Substitutions in a nanobody against a bacterial DUF4258 protein

The target was a bacterial DUF4258 domain-containing protein: MYMNKFIWTNHALKRLKDRKIAESFANNTLESPDERFENTDGTIKLKKKLENQTATAIIKNNDKEESVVLSFWLDPPNPGTRDFKDKQRYKEMKKSSLLRKFWLTFLNQIGL

The starting nanobody, numbered sequentially like the target, was: EVQLVESGGGLVQAGGSLRLSCVASGITFDDNIMAWYRQPPGNERDWVATILDKYTLYADSVKGRFTVSRDNAKNTLYLQMNSLEPEDTATYYCWDYEGNIWGQGTLVTVSS

Predicted complex (target, then binder):
């Protein structure tokens, strides 16, 4: 089980913070992925099924045998994050109500 | 539900320009890694361009002619296509890596 060294971009670190994910947790997750898929743009998707969540990363290998982490997220998302709020708003839109659907659609369009 | 809707396709003469748009609904784009792909008639879907935060990557065949960009406030991804060639004829799709979803596509036809 040989693995490249994982290098985090500033963008990916910001996304971990926004998603309330500890960097050490993310690194441990990446060391033993359950699934690996190569995209045609040269990026690689890694997935790991955890007890209550699935972790996904997008990485790209460089010439130095390093895996640059471009993005990392959890599904379902952690509470208190933007991803979690987006999922809650989506669930609310599915509940039938013409007025509620109109209002929630409007809020989504303006980013609230 | 997350939806991606492409628009801006049409018929254009070789050497012309078009700007494609991809609007997301149901979630906030934020700085998600996103891409444009295209499917020429009778062929497989080919990668065109990827955007991560403010960094962009392009397939060799479009480098210097196409520009990917986004406006997170409008949940919109753009593809500016200049110096169009007949070989650029295809249905163009946007792709959200984190949402694992495709748009419906918009047809671009470049006549000689």
């Amino acid at each position: 089980m040989y693995m490249n060294k994982f290098i985090w971009t500033n963008h990916a670190l910001k996304r971990l913070k926004d998603r309330k994910i500890a960097e050490s947790f993310a690194n441990n997750t990446l060391e033993s992925p359950d699934e690996r898929f190569e995209n045609t743009d040269g990026t690689i998707k890694l997935k790991k099924k955890l007890e209550n969540q699935t972790a996904t990363a997008i990485i790209k290998n460089n010439d130095k045998e390093e895996s640059v982490v471009l993005s990392f997220w959890l599904d379902p998302p952690n509470p208190g994050t933007r991803d979690f709020k987006d999922k809650q708003r989506y669930k609310e839109m599915k509940k039938s109500s013409l007025l509620r659907k109109f209002w929630l659609t409007f809020l989504n369009q303006i980013g609230l | 539900e997350v939806q991606l809707v492409e628009s801006g396709g049409g018929l254009v003469q070789a050497g012309g320009s078009l700007r494609l748009s991809c609007v997301a609904s149901g979630i906030t784009f934020d700085d998600n890694i996103m891409a444009w792909y295209r499917q020429p008639p009778g062929n497989e879907r080919d990668w065109v361009a990827t955007i991560l935060d403010k960094y962009t990557l392009y397939a060799d065949s479009v480098k210097g002619r196409f520009t990917v960009s986004r406006d997170n406030a409008k949940n919109t991804l753009y593809l500016q296509m200049n110096s169009l060639e007949p070989e650029d004829t295809a249905t163009y799709y946007c792709w959200d890596y984190e949402g694992n979803i495709w748009g419906q596509g918009t047809l671009v036809t470049v006549s000689s």

All structures and outcomes here were computed, and none was confirmed by experiment.

With I33L+L57D, binding was predicted to improve on the starting design, and both substitutions were kept. In CDR1, isoleucine 33 had rested against target I58, whereas leucine also reached target L70. In CDR2, leucine 57 had made no lasting contact, whereas aspartate formed a salt bridge with target K60. Hydrophobic fit and charge pairing could each have helped.

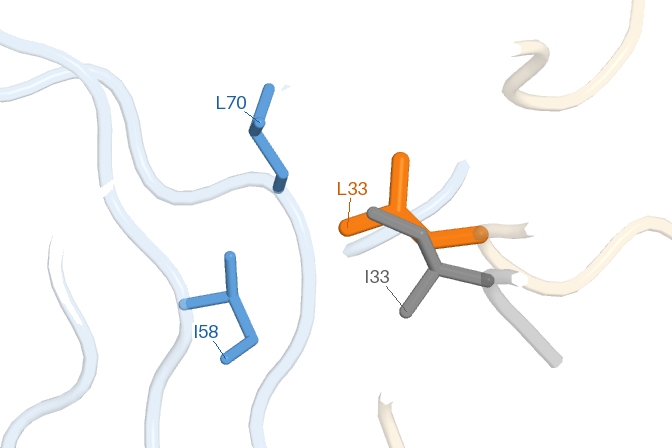
I33L beside target I58 and L70, with the old side chain gray, the new one orange and target residues blue. Dashes in these pictures mark polar contacts in a single prediction; the text counts only contacts that most of the models share.

D53Y+D57L made the modelled binder less sticky than the best design so far, and was dropped. Tyrosine 53 in CDR2 lay against target H11, which aspartate had only grazed, but restoring leucine 57 removed the bridge to target K60. The lost charge pair probably outweighed the added packing.

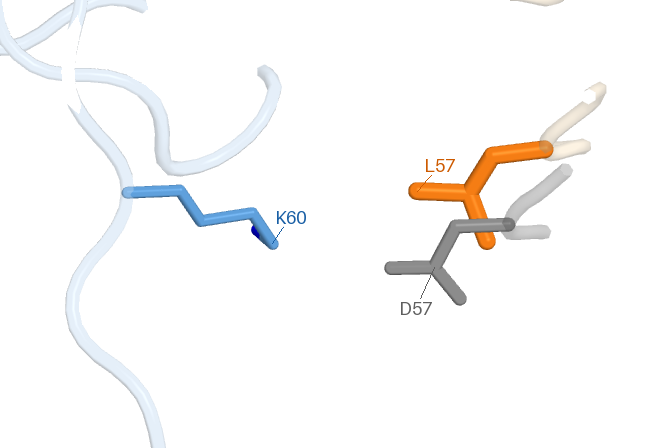
D57L beside target K60.

L52F+D53Y left predicted binding strength about the same, and was not kept. Phenylalanine 52 covered target H11 and L70 as leucine had, and tyrosine 53 again met H11. Binder E98 regained a bridge to target R15, while binder N32 lost its hydrogen bond there. Tyrosine 53 seemed tolerable, which pointed toward D57L as the previous design's weakness.

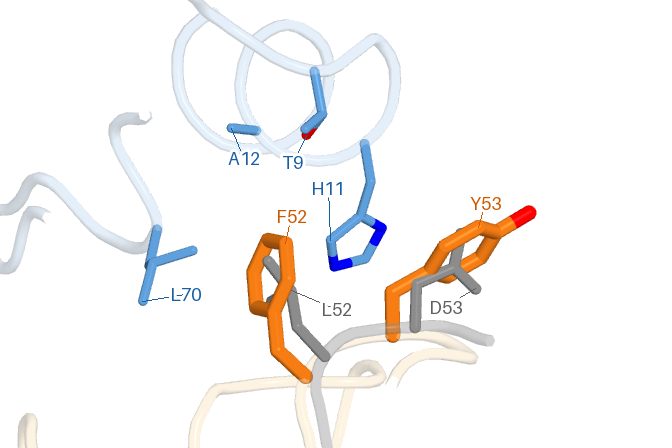
L52F+D53Y beside target T9, H11, A12 and L70.

D30S+N100E came out ahead in the predictions and became the best design so far. Serine 30 gave up a salt bridge to target R15, but binder D31 and E98 both gained bridges to that arginine. In CDR3, glutamate 100 paired with target K45 and K47, where asparagine had found no steady partner. The acidic groups thus appeared better distributed over the target's positive charges.

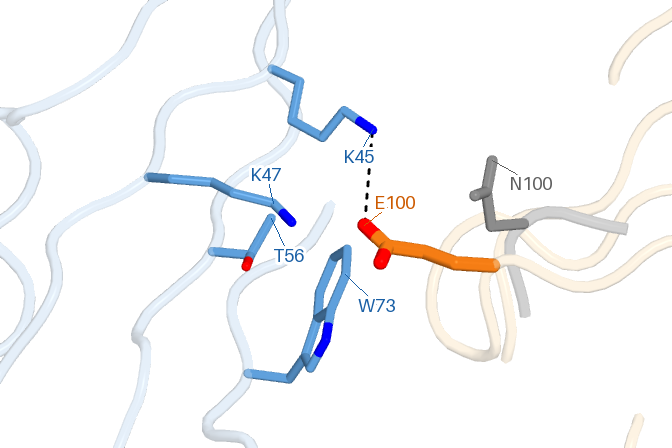
N100E beside target K45, K47, T56 and W73.

The D31T+L52Y+Y97F variant was computed to bind far less favorably and was discarded. The complex could not be modelled reliably, so only the old contacts offered clues. Threonine removed the charge with which binder D31 had engaged target R15 and R82, tyrosine added bulk near target H11 and L70, and phenylalanine lacked the hydroxyl that Y97 could offer target D41. Any of these might have mattered.

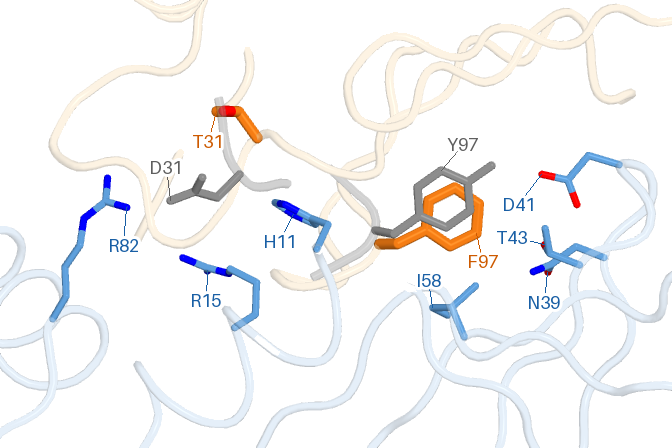
Y97F and D31T beside target H11, R15, N39, D41, T43, I58 and R82.

After N32Y+L52T, predicted binding was reduced, and neither substitution was kept. Tyrosine 32 leaned on target R15 in place of asparagine's hydrogen bond, while the smaller, more polar threonine 52 left target H11 and only brushed L70. The binder shifted, bringing its Y55 onto L70 but costing D31 its backbone hydrogen bond to H11.

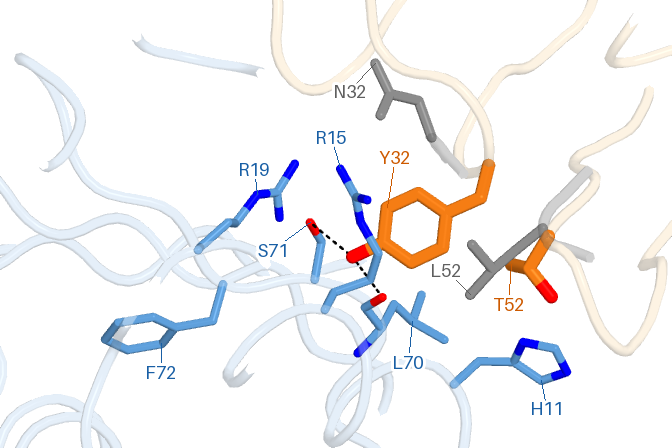
N32Y+L52T beside target H11, R15, R19, L70, S71 and F72.

With D31E+T50L+L52V, binding was expected to strengthen, and this became the best design so far. The longer glutamate 31 kept the backbone hydrogen bond to target H11 and the bridge to R15, added packing on H11, and exchanged R82 for K14, although it approached the like charge of target D18. Leucine 50 only skimmed target D41 and T43. Valine 52 let go of H11 but stayed on target L70, joined by binder Y55, and binder E100 lost target K47. Glutamate's reach was a plausible source of the gain, though it was not tested alone.

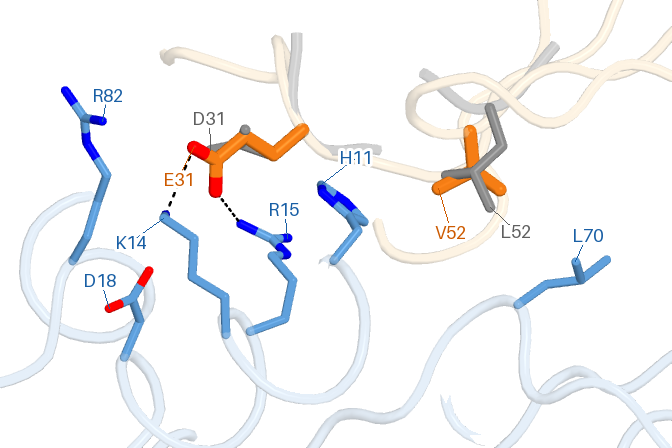
D31E+L52V beside target H11, K14, R15, D18, L70 and R82.

E31D+N32Y+V52T made the binder much less sticky in the model, and was dropped. The shorter aspartate 31 retained only a faint contact with target R15, tyrosine 32 again replaced a hydrogen bond with packing, and binder E98 lost its R15 bridge. Threonine 52 still sat on target L70, so the collapse of polar contacts around R15 seemed the likelier cause.

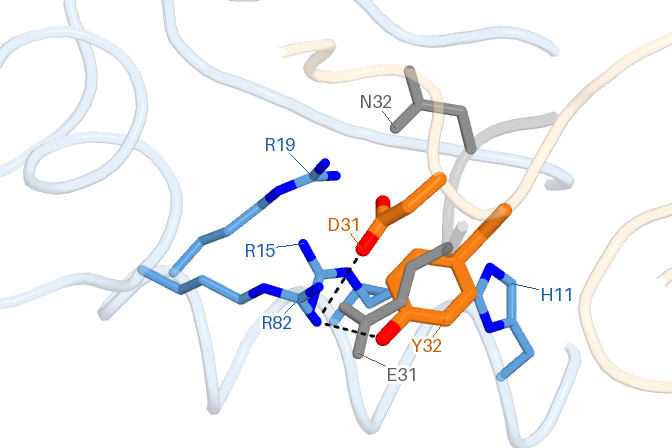
E31D and N32Y beside target H11, R15, R19 and R82, with the old binder laid onto the new pose.

G26L+L33N was predicted to weaken binding greatly, and was rejected. No dependable binding arrangement emerged. Leucine 33 had nestled against target I58, L70 and S71, a largely nonpolar patch that probably suited an amide poorly. Glycine 26 had no lasting target contact, but replacing it could have strained CDR1.

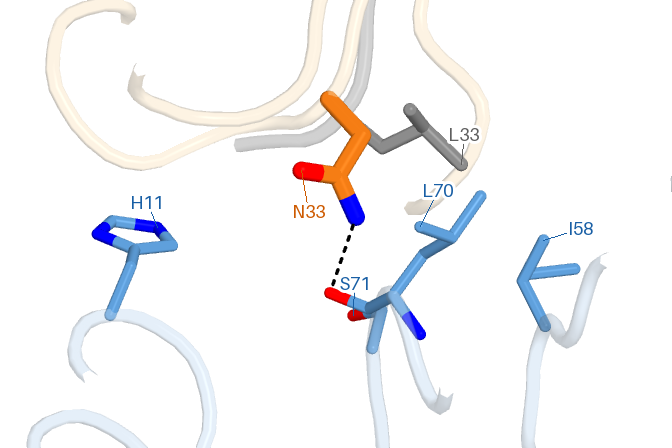
L33N beside target H11, I58, L70 and S71.

E31L+L50R+D53E came out about level with the best design so far in the predictions, and was not adopted. Leucine 31 lost all of glutamate's contacts, binder N32 released target R15, and binder V52 and Y55 left target L70. In exchange, arginine 50 formed a salt bridge and a hydrogen bond with target D41, despite the nearby positive K60, and glutamate 53 hydrogen-bonded to target H11. These gains may have offset the losses, so E31 was not indispensable.

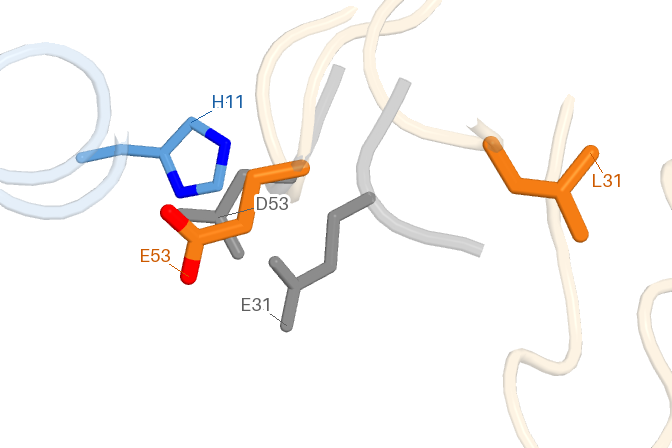
E31L and D53E beside target H11, with the old binder laid onto the new pose.

The E31D+V52T+T56I variant was predicted to bind less favorably and was set aside. Aspartate 31 held target H11 but no longer bridged K14 or R15, and binder E98 also lost R15. Threonine 52 scarcely reached target L70, and binder position 56 had no steady contact before or after. The decline was milder than with E31D+N32Y+V52T, hinting that keeping N32 helped.

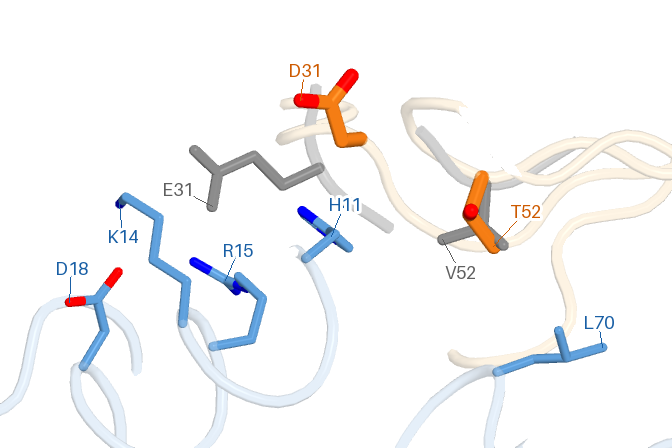
E31D and V52T beside target H11, K14, R15, D18 and L70.

After L33E+L50F, predicted binding fell steeply, and the design was discarded. Its placement on the target was too uncertain to assign contacts. Glutamate 33 would have put a charge against nonpolar target I58 and L70, which is generally costly, and phenylalanine 50 might have crowded target D41 and T43.

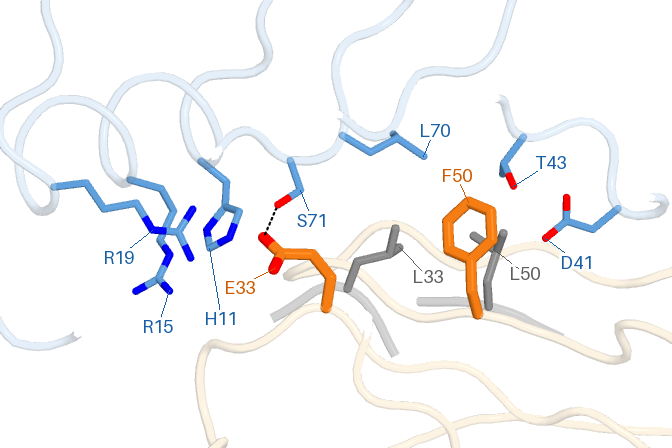
L33E+L50F beside target H11, R15, R19, D41, T43, L70 and S71.

With E31Y+N32W+E98L, binding was expected to suffer badly, and none of these was kept. The model found no convincing complex. All the replaced residues had been polar partners of target R15, and binder E98 had also bridged target R19, hydrogen-bonded to S71 and rested on W73. Bulky, uncharged replacements probably left this basic surface without suitable partners.

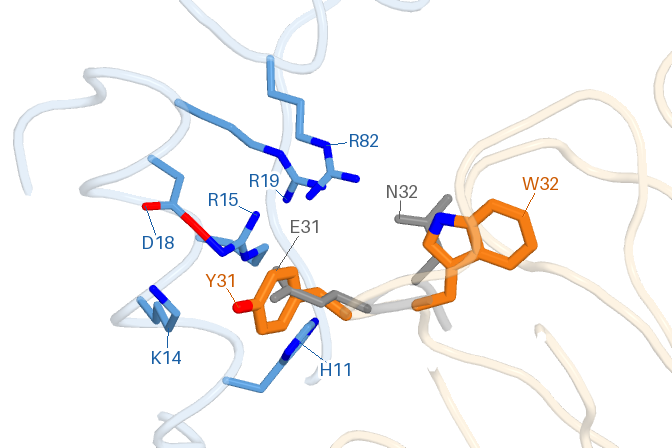
E31Y and N32W beside target H11, K14, R15, D18, R19 and R82.

L33F+E100S made the modelled binder far less sticky, and was dropped. Serine 100 gave up the bridge to target K45. Phenylalanine 33 touched the same target residues as leucine, but binder E31 lost its K14 bridge and its packing on H11 and R15. The larger ring may have nudged CDR1, although its effect could not be separated from the lost charge.

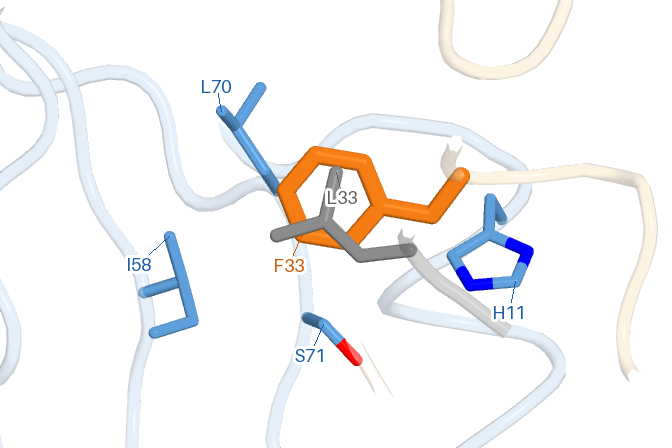
L33F beside target H11, I58, L70 and S71.

D57G+Y97F+E100Y was predicted to lower affinity sharply, and was rejected. Glycine 57 and tyrosine 100 abandoned the bridges to target K60 and K45. Phenylalanine 97 lost the hydrogen bond to target D41 and only grazed its surroundings, including I58, while binder L33 slipped off target L70. Several polar anchors had gone at once, probably loosening the packing too.

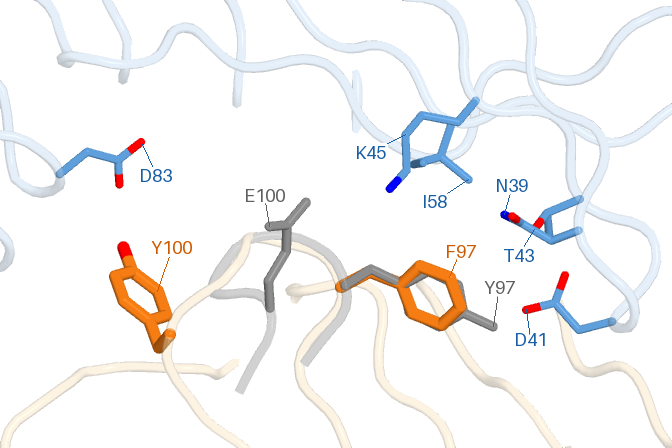
Y97F and E100Y beside target N39, D41, T43, K45, I58 and D83.

L50Y+E98P came out far behind in the predictions and was not kept. Tyrosine 50 packed more fully, against target D41, T43 and L70, though binder L33 lost L70. Proline 98 stayed on target W73 but forfeited the bridges to R15 and R19 and the hydrogen bond to S71. New hydrogen bonds, from binder T28 to target D86 and binder N32 to R19, apparently could not compensate.

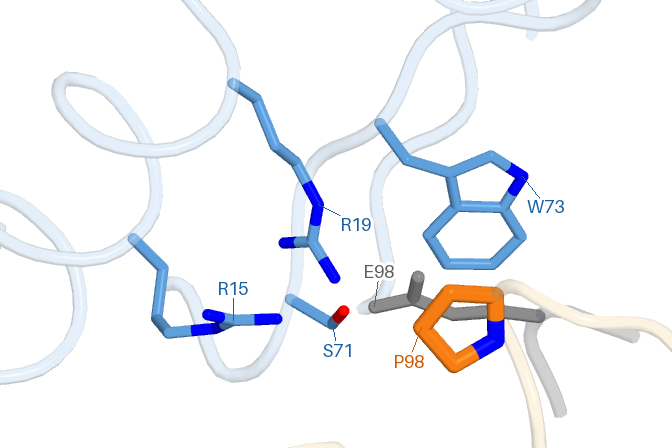
E98P beside target R15, R19, S71 and W73.

The L33Y+Y97E variant was computed to bind much less favorably and was discarded. No trustworthy arrangement was found. Both original residues had packed against target I58. Tyrosine 33 may have been too large there, and glutamate 97 would have replaced a hydrogen bond to target D41 with a repelling charge.

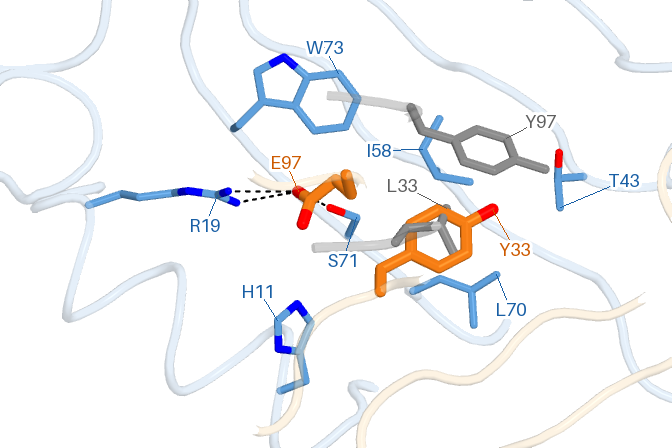
L33Y+Y97E beside target H11, R19, T43, I58, L70, S71 and W73.

The best design overall carried D30S+D31E+I33L+T50L+L52V+L57D+N100E. It was predicted to bind far better than the starting nanobody, with moderate confidence in the modelled interface.

Its sequence was: EVQLVESGGGLVQAGGSLRLSCVASGITFSENLMAWYRQPPGNERDWVALIVDKYTDYADSVKGRFTVSRDNAKNTLYLQMNSLEPEDTATYYCWDYEGEIWGQGTLVTVSS

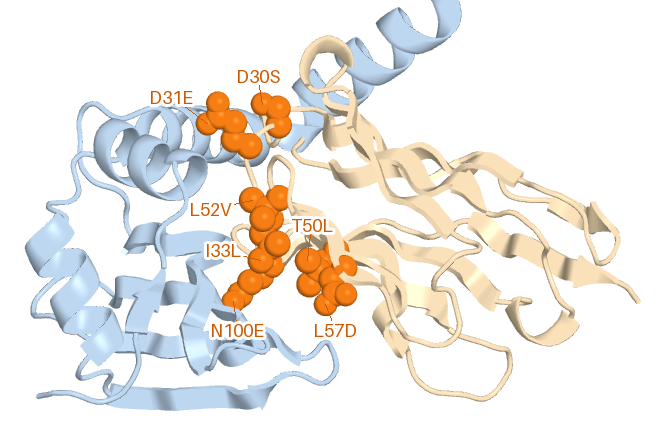
The final complex, with the target pale blue, the binder pale orange and the changed side chains as orange spheres.

The predictions favored a compact hydrophobic core flanked by acidic side chains. Binder L33 covered target I58 and L70, supported by V52 and Y55 on L70, while Y97 packed on I58 and hydrogen-bonded to target D41. Around them, binder E98 paired with target R15 and R19, E31 with K14 and R15, D57 with K60, and E100 with K45, and N32 hydrogen-bonded to R15.

Because substitutions always came in groups, the warnings remained inferences. The predictions disfavored polar or aromatic residues at binder position 33, aromatics at 32, threonine at 52, replacing Y97, and removing the negative charge at 57, 98 or 100. Position 31 seemed to do better with glutamate than aspartate, and losing its charge was tolerated only in a design that gained polar contacts to target D41 and H11.